Side-chain changes in a nanobody modelled against a SPOR domain-containing protein

The starting design was a 119-residue nanobody (VHH), modelled against a SPOR domain-containing protein from Bacteroidota. All structures were computed, and each effect came from comparing predicted interfaces, with nothing measured. Residues are numbered sequentially along each chain, without an antibody numbering scheme.

Target sequence: MKTWTLFLLLLMSGGVAFPQLNITYDLEKGITELLDLNQAAWEKVKKVDGYRIQIVSLSGTNSKMMVEKMQTEFDQKFPKITSYVTYFEPNFRLRVGDFRTKLDAYRFYREINAAYPGAFIIRDKIEYLFR

Starting nanobody: QVQLAETGGGLVQPGGARTLSCAASESISRFLVMGWYRQAPGKPRELVAEIFVGGSTNYGDSLKGRFTISRDNAANTVNLQMNNLAPEDTALYYCNAQGVWNEPLVQYWGQGTQVTVSS

Co-folded model of the target and the binder:
Amino acid sequence: MKTWTLFLLLLMSGGVAFPQLNITYDLEKGITELLDLNQAAWEKVKKVDGYRIQIVSLSGTNSKMMVEKMQTEFDQKFPKITSYVTYFEPNFRLRVGDFRTKLDAYRFYREINAAYPGAFIIRDKIEYLFR
Amino acid sequence: QVQLAETGGGLVQPGGARTLSCAASESISRFLVMGWYRQAPGKPRELVAEIFVGGSTNYGDSLKGRFTISRDNAANTVNLQMNNLAPEDTALYYCNAQGVWNEPLVQYWGQGTQVTVSS
């Protein structure tokens, strides 16, 4: 008895279920549910328009290493704020935070401006968990 | 042009203490990292201590907490407090500054100040 064949018939017939198909459907439904859960988690985190704070942008020899050292230093001080090192020719840039509004970015900027006087708020695509 | 001037070197007895000071021709807040390096005769130059613009510090492995780097914004200096000095700490100590905000990464070096620990 080929239970996978009965599952394929269910898909083609628009979801009418037969008792024989339930065994195959339950197994393939489990796989489908795992894929759906993974996709649903992925869809809750989207890149949207927002604001970040640029800490530094450097070019030249060893600039990647220096930006990464500054990222490590920042992360130790602010472990709850996500930091990003990106490359935009010819510079490596350290940007921090995912802020939906300029006001939220400004509140954090005020906390760090004394330590990072070259920092500024910039529009960016941010990672946002919709809820 | 950025200029760095070291002071505070000289002769010291074993177990003694000394503070090195590095004055900059520009505001020290403009640099991403400032620090101290040393070079003993016949040895490569090595990191002693560095301080990031954000305030975090990093020390060379061999120093065992005997040295402390600090920033004095009012005096516009970066200082190295050295305690419990030993003859192996005898070296030429250099001030270093790295990077200016959002400019190509460049290093600046002082002329160095000699610290000699008599045996």

The nanobody sat across a target helix bearing M66, K69, M70, E73 and K77, the neighbouring strand from V56 to L58, and the loop from Y116 to G118. CDR1 contributed hydrophobic packing through L32 and V33. CDR2 lay along the helix, where its E50 formed a salt bridge with target K69. CDR3 placed W101 between the strand and the loop, and hydrogen-bonded to the target backbone at S57 and S59. Each variant was made from the best design so far, called the parent. Changes always refer to the nanobody.

(1) F52L altered a CDR2 phenylalanine that packed against target K69 and E73. Swapping in leucine was predicted to give a stronger binder. L52 kept the same partners, while the backbone of nanobody G54, G55 and S56 gained hydrogen bonds to E73. The smaller side chain probably let the loop settle closer to the helix. This variant became the parent.

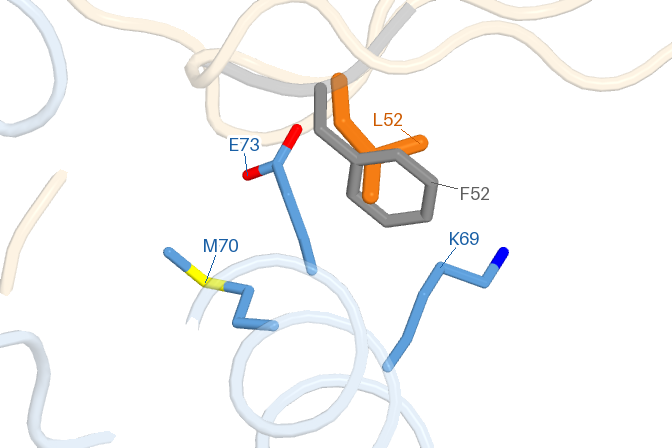
F52L beside target K69, M70 and E73, with the old side chain gray, the new one orange and target residues blue, as in all close-ups. Only one of the repeated predictions is pictured each time, with dashes for its possible hydrogen bonds; the text follows the consensus of the predictions, so the two can differ.

(2) G54P replaced a CDR2 glycine whose backbone hydrogen-bonded to target E73 and K77. Predicted affinity fell sharply. P54 packed against E73 and Y116, but the hydrogen bonds were gone, and nanobody V53 lost its contact with Y116. Proline has no amide hydrogen to offer a carboxylate, and its ring may also have distorted the turn.

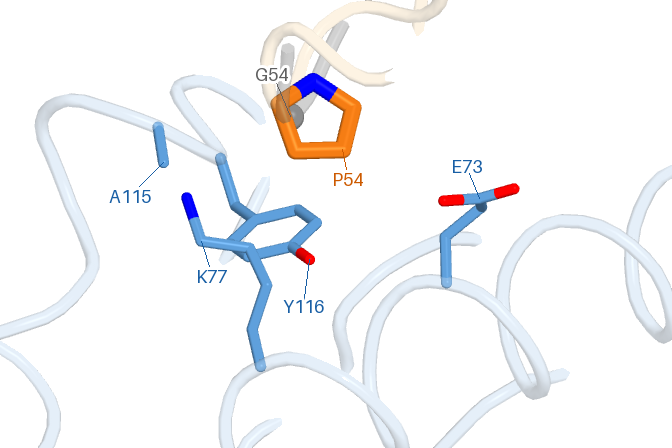
G54P with target E73, K77, A115 and Y116.

(3) G55N+P104R+L105V changed both CDR2 and CDR3. The G55 backbone had bonded to target E73, P104 had grazed S59, and L105 had packed on N62 and M66 while pairing its backbone with S59. In predicted binding, the variant was far inferior to the parent. No reliable pose emerged, so neither the loss of glycine's flexibility nor either CDR3 change could be singled out.

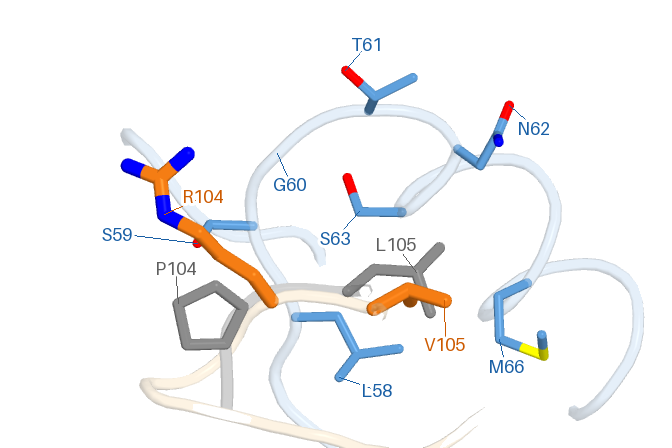
P104R and L105V near target S59, N62 and M66.

(4) V33M+L52F+E103N involved all three CDRs. V33 had packed on target M66 and L52 on K69 and E73, whereas E103 had only brushed S57 to S59. These swaps were expected to leave a much weaker binder, and the complex could not be modelled with confidence. Because the starting design had accommodated F52, that reversal alone seemed an insufficient explanation. Crowding by the longer M33 was one possibility.

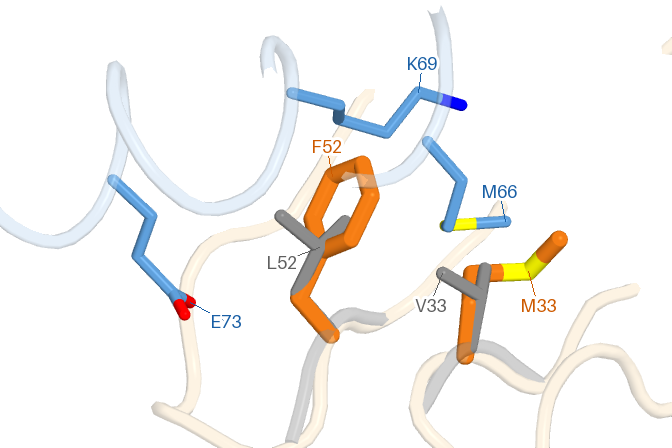
V33M and L52F, laid onto the parent's pose, with target M66, K69 and E73.

(5) L32I+S56L+L105M altered L32, which packed on target V56, L58 and M70; S56, which bonded to E73 through both side chain and backbone; and L105, which lay on N62 and M66. Computed affinity fell. I32 exchanged V56 for M66, and M105 kept M66 and its backbone bond to S59 but traded N62 for L58 and S63. L56 retained the backbone bond to E73 but had no hydroxyl to supply the other. That loss was a plausible cost, although it was not isolated.

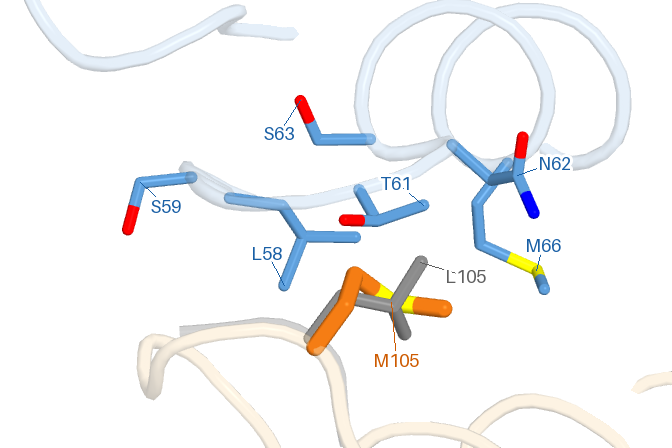
L105M among target L58, S59, N62, S63 and M66.

(6) W101R replaced the CDR3 tryptophan that packed against target V56, M70, Y116, P117 and G118. The prediction placed this variant far below the parent, with no dependable pose. A flexible, charged arginine was probably a poor substitute for a broad aromatic ring on this largely nonpolar patch.

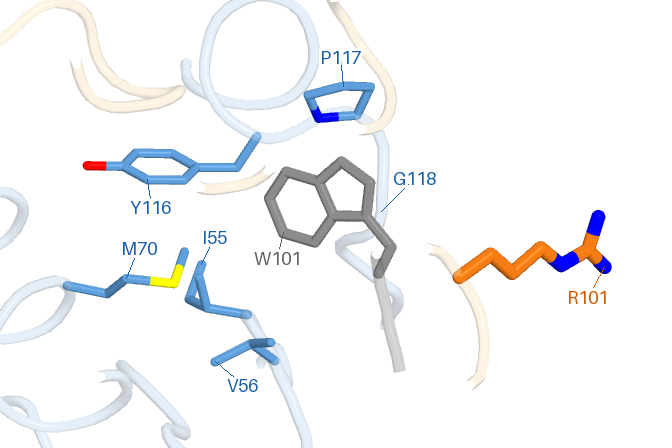
W101R, superimposed on the parent's pose, with target V56, M70 and Y116 to G118.

(7) L52D put an acid in place of the CDR2 leucine resting on target K69 and E73. The result was predicted to be a much weaker binder, and its placement was uncertain. Although aspartate might have paired with K69, it would also have brought negative charge close to E73 and removed nonpolar packing against the stems of these side chains.

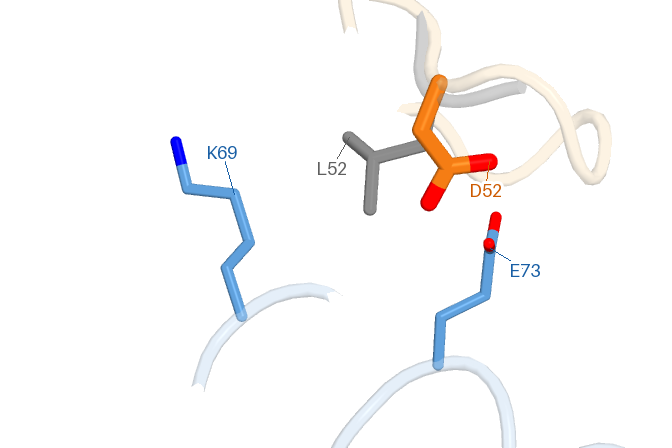
L52D, laid onto the parent's pose, beside target K69 and E73.

(8) L32A+V33T+N102P changed the CDR1 residues covering target V56, L58, M66 and M70, together with the CDR3 asparagine bonded to the backbone of S57. Modelled affinity dropped steeply, and no convincing complex was obtained. Alanine offered less hydrophobic surface, threonine added polarity, and proline could not donate a hydrogen bond. Any of these could have contributed.

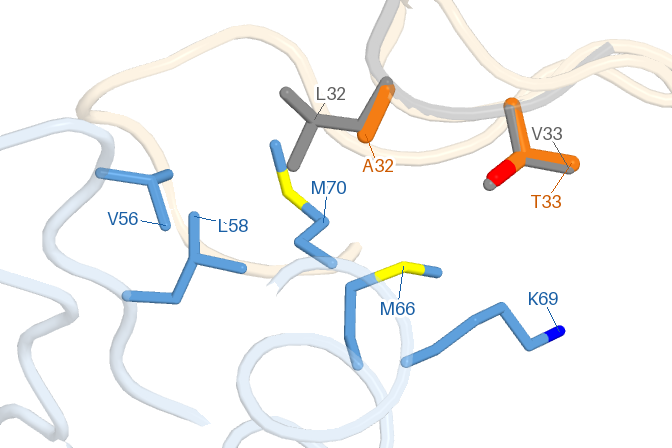
L32A and V33T, placed on the parent's pose, with target V56, L58, M66 and M70.

(9) V33D+Q98I+L105Q replaced residues of CDR1 and CDR3 that all packed on target M66, with L105 also touching N62 and S59. For binding, the variant was computed to be far inferior to the parent, and its pose was unresolved. Surrounding a methionine with a new charge and a new amide may have outweighed any benefit from isoleucine, but the effects could not be separated.

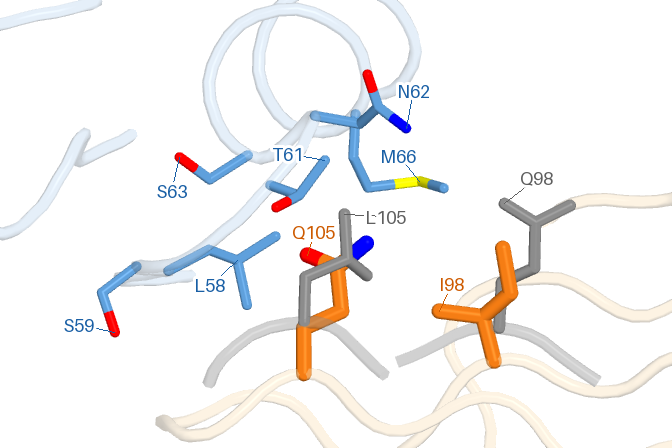
Q98I and L105Q near target S59, N62 and M66.

(10) L52I exchanged the leucine on target K69 and E73 for its isomer. This swap was predicted to weaken binding greatly. I52 touched the same residues, so the contacts did not explain the result. Branching nearer the backbone may have suited the loop poorly, which would mean that shape mattered here as well as hydrophobicity.

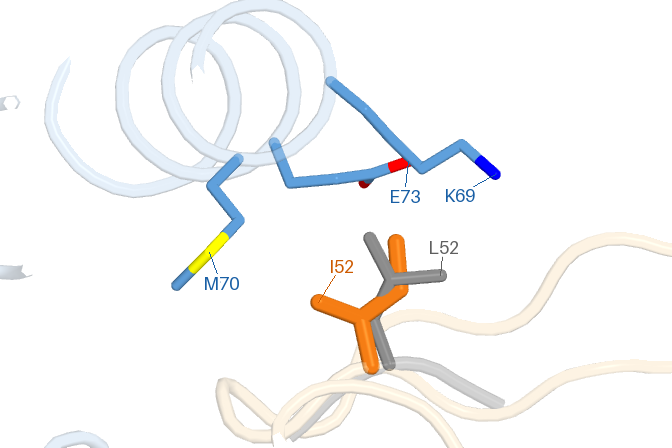
L52I with target K69, M70 and E73.

(11) G54L added a side chain at the CDR2 glycine whose backbone bonded to target E73 and K77. Predicted affinity rose sharply. L54 kept the backbone bond to E73, gave up the one to K77, and packed against E73, K77 and Y116. Elsewhere, nanobody L32 lost contact with V56 and W101 with G118. Leucine apparently filled space between the target's helix and loop while retaining the amide hydrogen that proline had lacked. This variant became the parent.

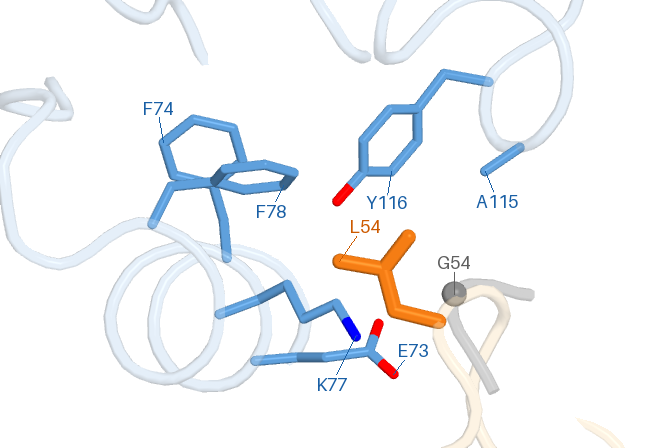
G54L among target E73, F74, K77, F78 and Y116.

(12) E50Y replaced the CDR2 glutamate that packed against target K69 and formed a salt bridge with it. The modelled binder was far inferior to the parent. Y50 still lay against the lysine, but the salt bridge had gone, suggesting that packing could not stand in for a complementary charge.

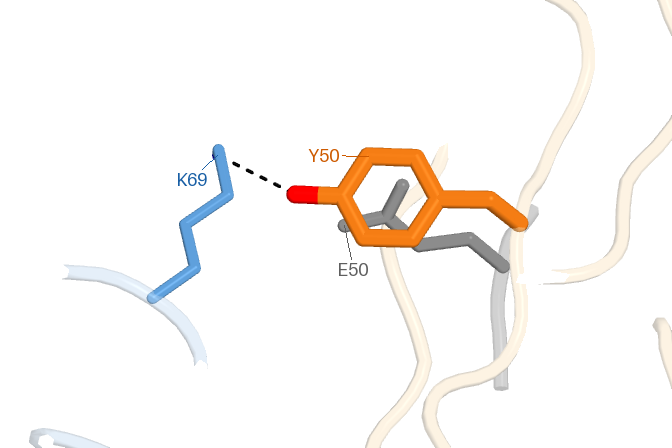
E50Y beside target K69.

(13) V53P+Q98Y+E103N changed V53 in CDR2, which packed on target Y116, and the CDR3 residues Q98, which lay on M66, and E103, which scarcely reached L58. Together the swaps were predicted to make a stronger binder. P53 stayed on Y116, Y98 kept M66 and added a hydrogen bond to N62, and N103 remained peripheral. Nanobody L54 also reached F78, and W101 regained G118. The new bond or a stiffer CDR2 may have helped, but no change could be credited individually. All three passed into the new parent.

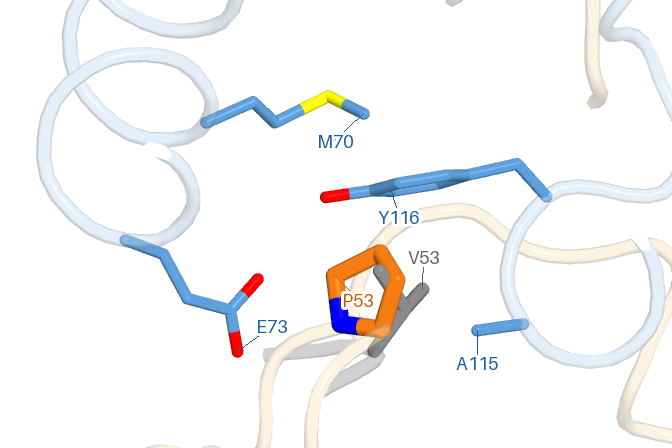
V53P with target M70, E73, A115 and Y116.

(14) E50D shortened the acidic side chain paired with target K69. Computed affinity held at about the same level. D50 preserved the salt bridge, presumably because the flexible lysine could adjust. Taken with E50Y, this suggested that charge mattered more than length. The parent kept E50.

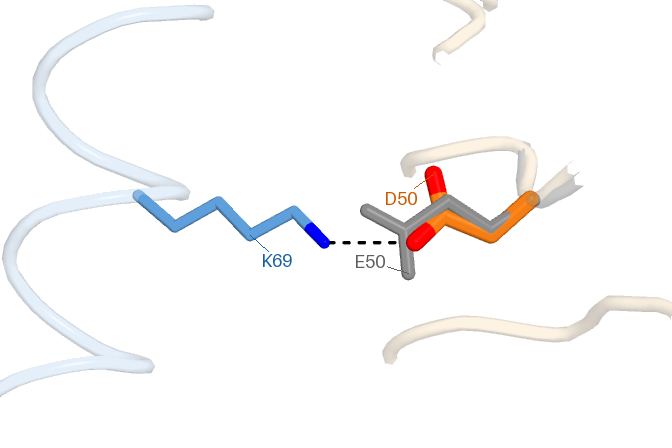
E50D beside target K69.

(15) P53E+N102Q+L105I altered P53, on target Y116; N102, now bonded to the backbone of S57 and G118; and L105, on N62 and M66 with its backbone paired to S59. In predicted binding, the variant fell far short of the parent and had no trustworthy pose. The added charge, the longer amide and the altered branching were all possible causes.

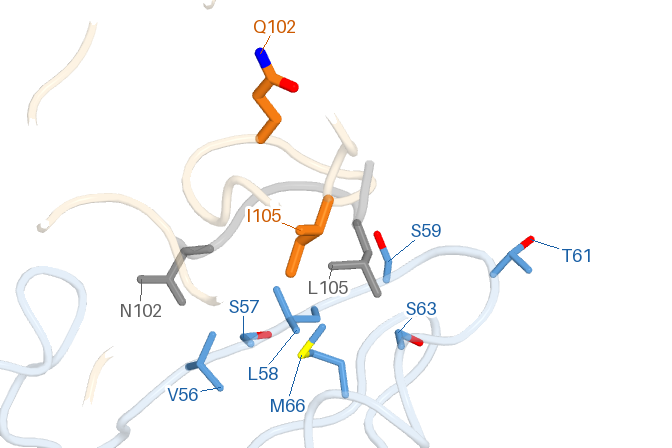
N102Q and L105I, laid onto the parent's pose, near target S57, L58, S59 and M66.

(16) L32V trimmed the CDR1 leucine that packed on target L58 and M70. The swap was expected to leave an about equally good binder. V32 kept only M70, while nanobody L105 gained contact with S63. The position appeared to tolerate a somewhat smaller hydrophobic residue, and the parent retained L32.

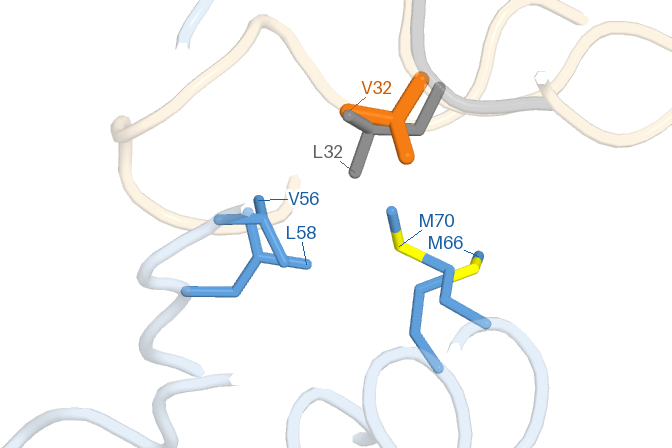
L32V with target V56, L58, M66 and M70.

(17) P53R replaced the CDR2 proline resting on target Y116. Predicted affinity fell. R53 still packed on Y116 and added a hydrogen bond to the backbone of A115, but CDR3 contacts shifted. Nanobody N103 and L105 gained packing on L58, and N103 bonded to the S59 backbone, whereas Y98 lost its bond to N62 and N102 its bonds to S57 and G118. Those losses probably outweighed the gains.

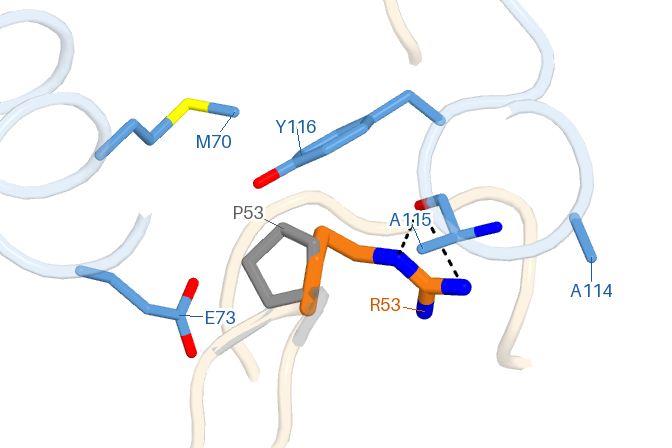
P53R with target M70, E73, A115 and Y116.

(18) W101Y substituted another aromatic residue for the CDR3 tryptophan on target V56, M70 and Y116 to G118. In modelled binding, the variant was on par with the parent. Y101 kept all these contacts and hydrogen-bonded to the backbone of A115, while nanobody L32 regained V56. Set against W101R, this suggested that an aromatic face was the important feature. The parent kept W101.

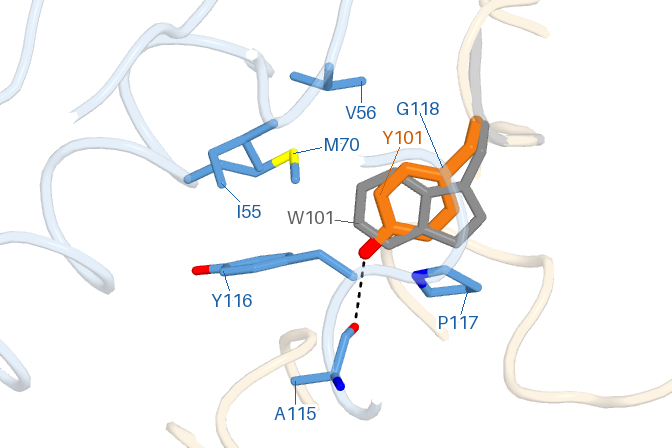
W101Y with target V56, M70 and A115 to G118.

The best design overall was variant 13, which carried F52L+V53P+G54L+Q98Y+E103N. Its interface was modelled with confidence, and it was predicted to bind far better than the starting design.

Final nanobody: QVQLAETGGGLVQPGGARTLSCAASESISRFLVMGWYRQAPGKPRELVAEILPLGSTNYGDSLKGRFTISRDNAANTVNLQMNNLAPEDTALYYCNAYGVWNNPLVQYWGQGTQVTVSS

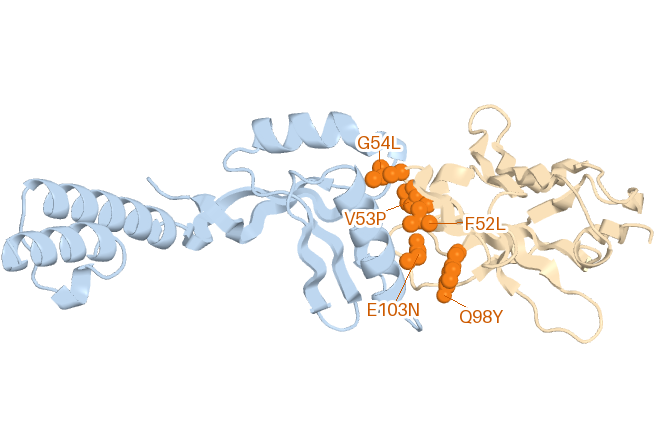
The whole final complex, with the target pale blue, the nanobody pale orange, and side chains that differ from the start as orange spheres.

Along the target helix, the predictions favored an acid at nanobody position 50 to pair with K69, and leucine at 52 ahead of phenylalanine, isoleucine or aspartate. Target E73 was held by the backbone of residues 54 to 56 and the hydroxyl of S56. Leucine at 54, which gave the largest single predicted gain, preserved that arrangement while packing against K77, F78 and Y116. Beside it, position 53 accommodated compact, nonpolar valine or proline on Y116.

Over the rest of the site, the predictions favored an aromatic residue at 101, either tryptophan or tyrosine, and accepted leucine or valine at 32 against target M70. In the best design, V33, Y98 and L105 covered M66, Y98 bonded to N62, and N102 and L105 bonded to the target backbone. The preferences at these last positions were less certain, because they were varied only in combination.

The predictions argued against removing the charge at 50, placing proline at 54, or introducing aspartate at 52 or arginine at 53 or 101. On this target they favored well-fitted nonpolar packing that left the existing salt bridge and the hydrogen bonds to E73 in place.